# Fitting a nanobody to the strands and helix of IF-3

This site poses a problem of mixed chemistry. Hydrophobic side chains on the target's strands lie beside lysines and acidic loops, and a neighboring helix mixes nonpolar groups with charges of both signs. A binder has to cover the greasy patches while leaving polar groups with either a partner or access to water.

The target is translation initiation factor IF-3 from Pseudomonadota, possibly a single domain: MGDCNISTPDNKQNRKNQEIRVPRVRVIGSDGEMVGVLSRDEALAKAEEEGLDLVEIQPQADPPVCKIMDFGKFKFEQQKMANEAKKKTKQVE

The starting binder is a nanobody: QVQLVETGGGLVQPGGSLRLSCTASGFISDSFLLTWYRQAPGKQRELVAVIMAGNGNTNYTDSVRGRFTISRDNTKNMVYLQMNSLKPEDTAVYYCNVDGYGSWGQGTQVTVSS

All structures and binding effects here are computed, and none has been tested experimentally. Numbering is sequential along each chain, with no antibody scheme. Each mutant is compared with the parent, the best design up to that point.

## N59->F

N59->F in CDR2 is predicted to be deleterious. Both asparagine and phenylalanine lie against target M34, and binder L33 now reaches target I57. These contacts do not explain the loss, and N59 stays.

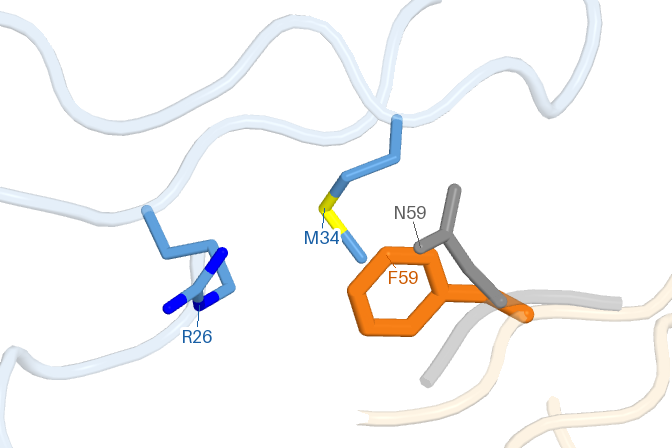
N59->F beside target R26 and M34; close-ups show the old side chain in gray, the new in orange and the target in blue. Throughout, dashed lines are the polar contacts of just the one model drawn; the text counts only contacts that most of the models share.

## D99->E

With D99->E in CDR3, predicted affinity increases. Aspartate only grazes target I57, whereas glutamate rests against I57, K67 and F74 and forms a salt bridge with K67. Binder S31 also gains a backbone hydrogen bond to that lysine. The extra methylene probably supplies the reach for both packing and charge pairing. This mutant becomes the parent.

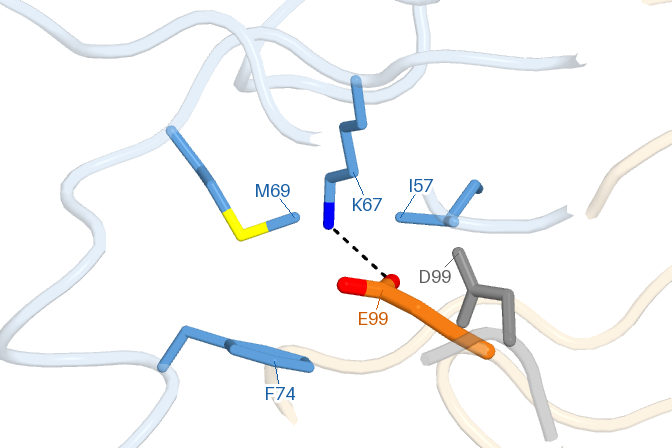
D99->E with target I57, K67, M69 and F74.

## M52->F/G54->R

The CDR2 pair M52->F/G54->R comes out behind in the prediction. F52 meets target D31 as methionine did, and neither glycine nor arginine at 54 finds a lasting partner. The backbone bond from binder S31 to target K67 disappears, and the pair is dropped.

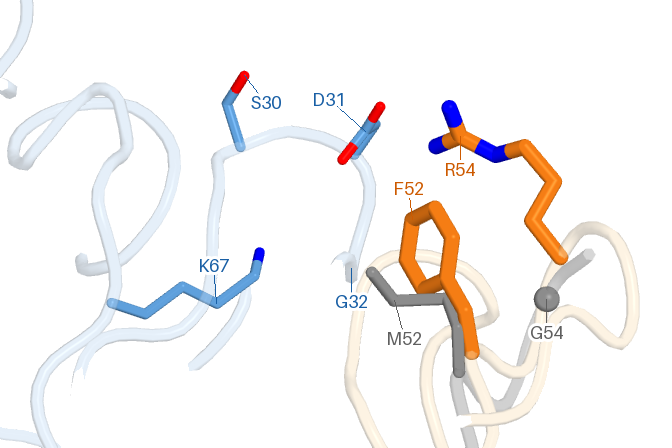
M52->F/G54->R near target S30, D31, G32 and K67.

## M52->F

Alone, M52->F is computed to be unfavorable. The side chain shifts from target D31 to K67, and binder N57 loses its hydrogen bond to that aspartate's backbone. Flexible methionine may fit this loop more easily than a rigid ring.

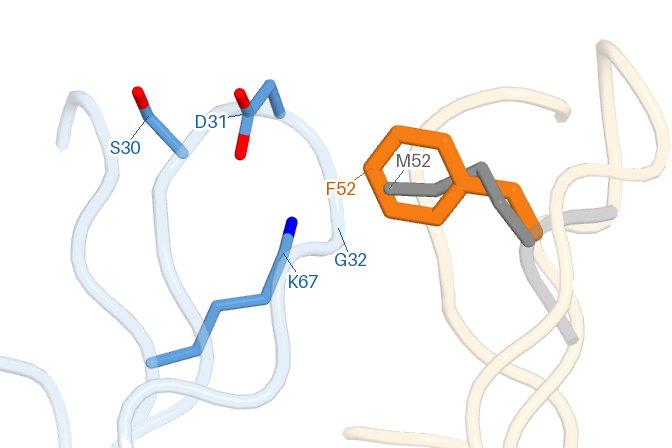
M52->F near target S30, D31, G32 and K67.

## F32->Y

F32->Y in CDR1 is less likely to bind, by the model. Phenylalanine contacts target F74, E77 and M81, but tyrosine gives up F74. Binder M52 picks up target G32, while the S31 bond to target K67 and the L47 contact with target V65 are lost. The hydroxyl may displace the ring from its aromatic partner.

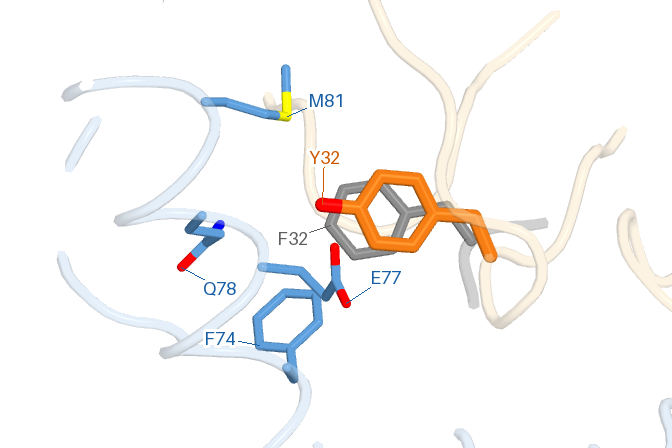
F32->Y with target F74, E77, Q78 and M81.

## S29->D

Predicted affinity decreases with S29->D in CDR1. Serine hydrogen-bonds to target E77, whereas aspartate puts a second negative charge beside it. Repulsion and the lost bond plausibly outweigh a new contact between binder M52 and target G32.

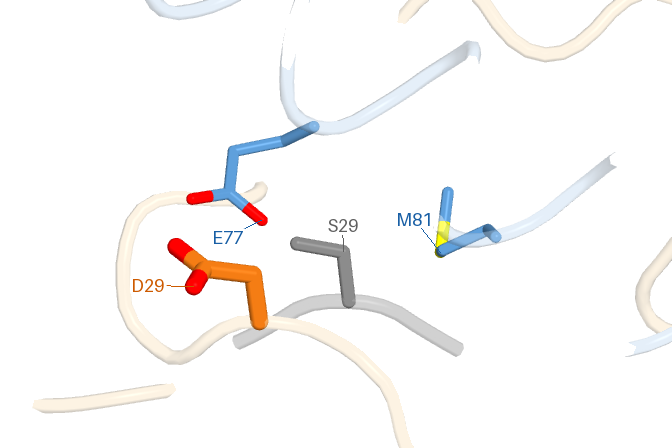
S29->D with target E77 and M81.

## Y101->K

Y101->K in CDR3 is predicted to be beneficial. Tyrosine leans on target M81, while lysine only brushes Q58. Meanwhile, binder E99 extends its packing to target M69. The gain may therefore be indirect, through better seating of the loop. K101 joins E99 in the parent.

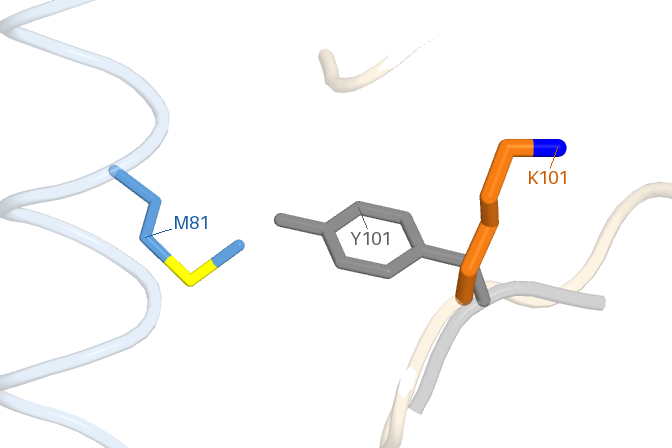
Y101->K with target M81.

## E99->D

The reversion E99->D is far less likely to bind, by the model. The parent's glutamate touches target I57, K67, M69 and F74 and pairs with K67's charge, but the mutant has no reliable binding geometry. Both acids carry the same charge, so length appears decisive.

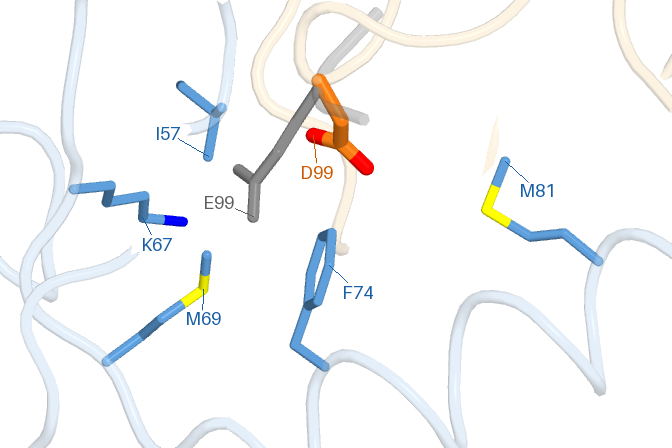
E99->D overlaid on the parent's pose, with target I57, K67, M69, F74 and M81.

## N97->L

N97->L in CDR3 comes out behind in the prediction. Either side chain makes only glancing contact with target Q58. Binder R45 gains a hydrogen bond to target Q60, but binder L47 and E99 lose target V65 and M69, respectively. Leucine may disturb neighboring packing without adding its own.

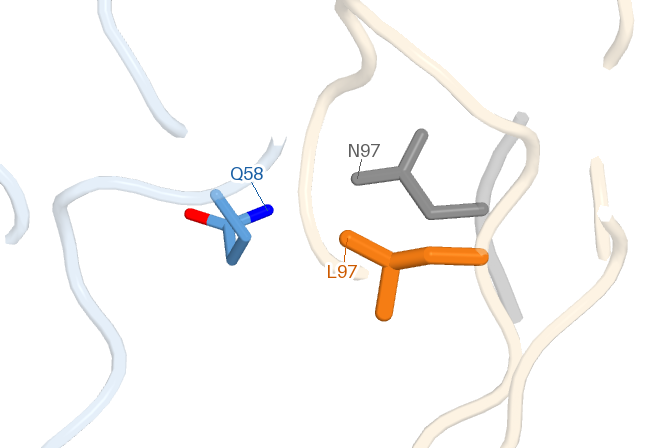
N97->L with target Q58.

## S31->D/G54->R

S31->D/G54->R is computed to be strongly unfavorable. In the parent, S31 in CDR1 bonds through its backbone to target K67, and G54 has no stable contact. The mutant cannot be placed with confidence, and this pair alone cannot show which mutation is responsible.

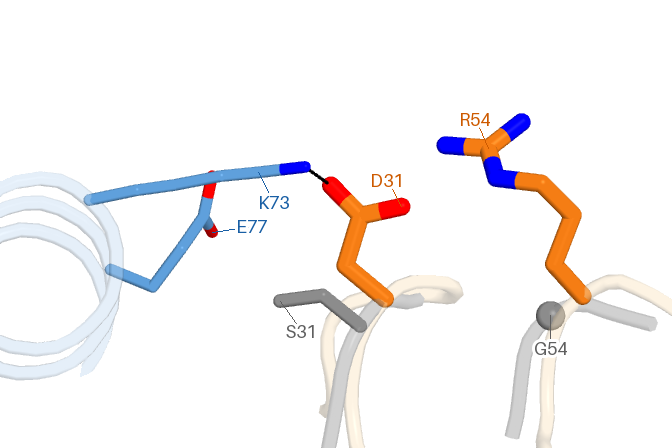
S31->D/G54->R with target K73 and E77.

## S31->D

With S31->D by itself, predicted affinity decreases sharply. Again no dependable pose emerges, so R54 is not needed for the loss. Aspartate could in principle keep serine's backbone bond to target K67, which suggests that the trouble is its charge, perhaps repelled by target E77.

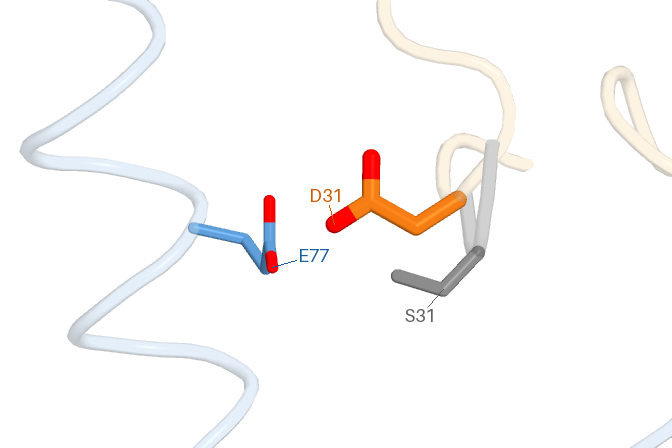
S31->D overlaid on the parent's pose, with target E77.

## S29->P/F32->K

S29->P/F32->K is predicted to be highly deleterious, and the model cannot settle on a complex. Proline removes the hydroxyl that bonds to target E77 and constrains the backbone. Lysine replaces a ring nestled among target F74, E77, Q78 and M81 with a charged chain. Either could be responsible.

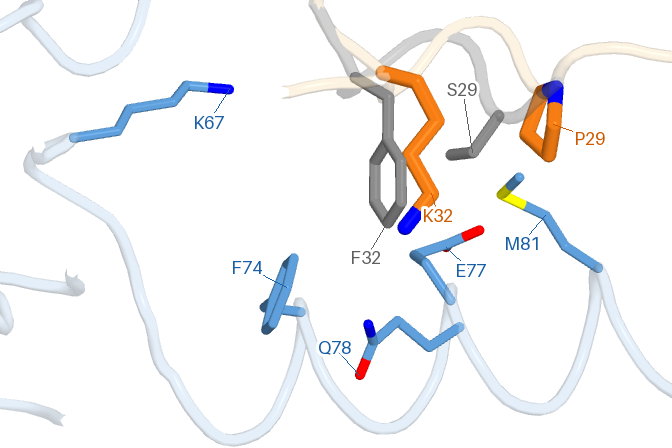
S29->P/F32->K overlaid on the parent's pose, with target K67, F74, E77, Q78 and M81.

## F32->Y/E99->W

F32->Y/E99->W comes out far behind in the prediction, with no trustworthy pose. Both original side chains touch target F74, and tryptophan cannot replace glutamate's salt bridge to target K67. Tyrosine was already unfavorable in an earlier parent, so W99 cannot take all the blame.

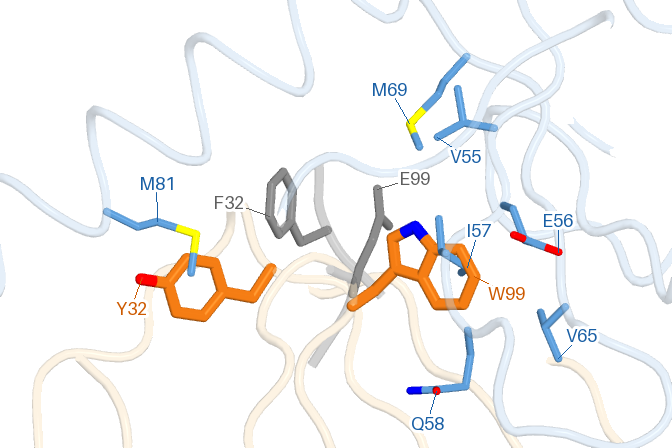
F32->Y/E99->W overlaid on the parent's pose, with target V55, E56, I57, Q58, V65, M69 and M81.

## F32->W

For F32->W, predicted affinity decreases. The indole keeps target E77, Q78 and M81 and hydrogen-bonds to E77, but loses F74, as tyrosine did. Binder S31 gains a bond to target K73, while binder F27 and S29 lose target E84 and M81, respectively. The larger ring seems to unseat CDR1 from the helix.

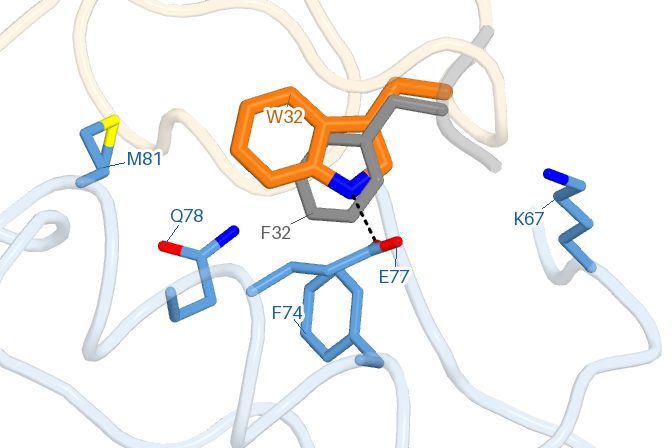
F32->W with target K67, F74, E77, Q78 and M81.

## S31->N/G102->L

S31->N/G102->L is more likely to bind, by the model. Neutral asparagine preserves the backbone bond to target K67. In CDR3, where glycine hardly reached target Q60, leucine lies against P59 and bonds through its backbone to Q60. Binder G100 adds a backbone bond to target N14. The new contacts point toward leucine, but neither mutation is tested alone. Both enter the parent.

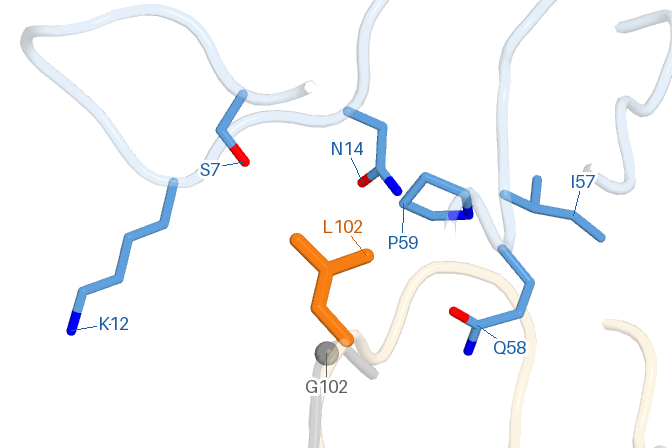
G102->L with target S7, K12, N14, I57, Q58 and P59.

## N31->Y/E99->W

With N31->Y/E99->W, predicted affinity decreases greatly. Tyrosine spreads over target M69, K73, F74 and E77 and bonds to the D70 backbone, while tryptophan keeps glutamate's packing partners. Yet both the backbone bond and the salt bridge to target K67 vanish. Extra packing apparently cannot replace them, although the two mutations' shares are unresolved.

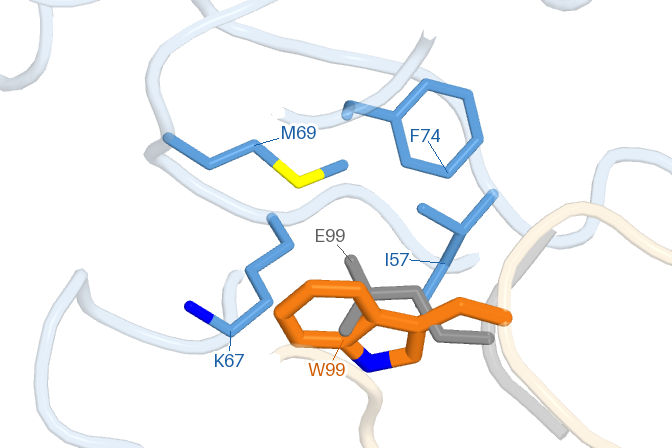
E99->W with target I57, K67, M69 and F74.

## G100->R

G100->R in CDR3 is computed to be very unfavorable. Glycine's backbone hydrogen-bonds to target N14 and to the I57 backbone. Arginine trades those bonds for packing against N14, M69 and F74. Binder N31 also loses target K67, and binder S29 and F32 stop packing against target E77. A bulky side chain probably prevents close backbone approach.

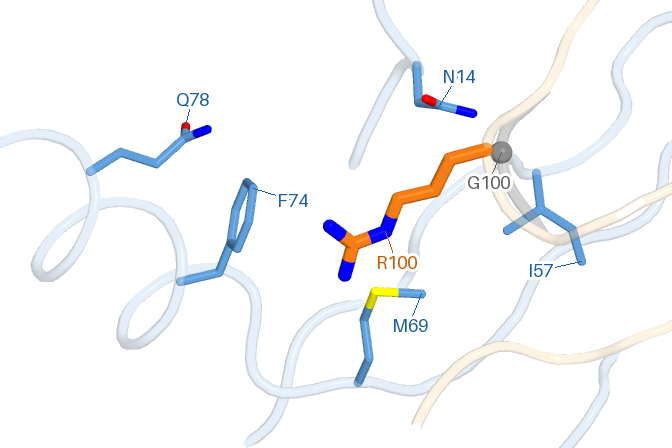
G100->R with target N14, I57, M69, F74 and Q78.

## M52->H/G100->H

M52->H/G100->H is much less likely to bind, by the model, and its placement is uncertain. Rings replace both the methionine touching target D31 and the glycine bonded to target N14 and I57. Each position has already resisted another substitution, so both may contribute.

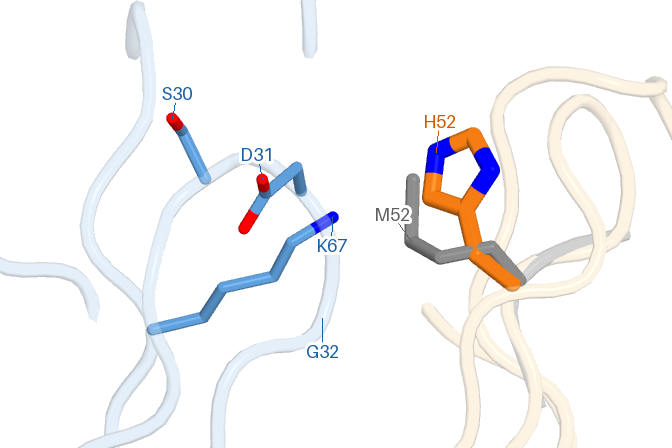
M52->H overlaid on the parent's pose, with target S30, D31, G32 and K67.

## The resulting design

The best design overall carries S31->N/D99->E/Y101->K/G102->L. It comes out far ahead of the start in the prediction, with a confidently modeled interface.

Its sequence is: QVQLVETGGGLVQPGGSLRLSCTASGFISDNFLLTWYRQAPGKQRELVAVIMAGNGNTNYTDSVRGRFTISRDNTKNMVYLQMNSLKPEDTAVYYCNVEGKLSWGQGTQVTVSS

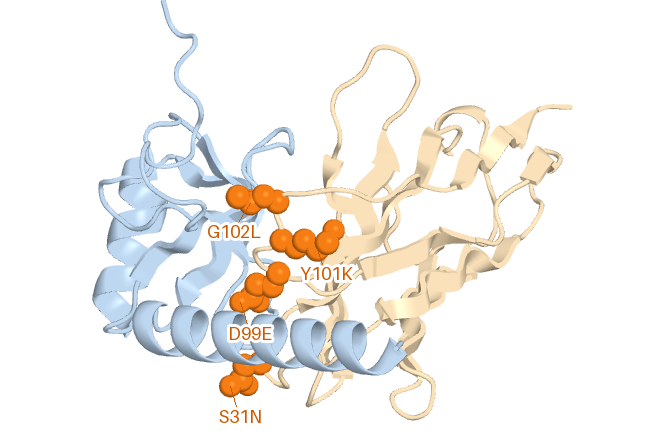
The final complex, with the target in pale blue, the binder in pale orange and side chains that differ from the start as orange spheres.

## What this target wants

In CDR3, the predictions favor glutamate at binder position 99, long enough to pair with target K67 while lying against I57, M69 and F74. They favor glycine at 100, whose backbone meets target N14 and I57, and lysine over tyrosine at 101. Leucine at 102 covers target P59, though its predicted benefit is seen only together with N31.

In CDR1, the preferences are serine at 29 to bond with target E77, a small neutral residue at 31, and phenylalanine at 32 against target F74 and M81. In CDR2, M52 and N59 are preferred to phenylalanine. Framework Y37, L47 and W104, never varied here, complete the interface around target Q58, Q60 and V65.

The predictions disfavor acids at 29 and 31, larger rings at 32, leucine at 97, a shorter acid at 99 and bulk at 100. Added packing tends to be computed as a poor trade when it costs the salt bridge or backbone hydrogen bonds.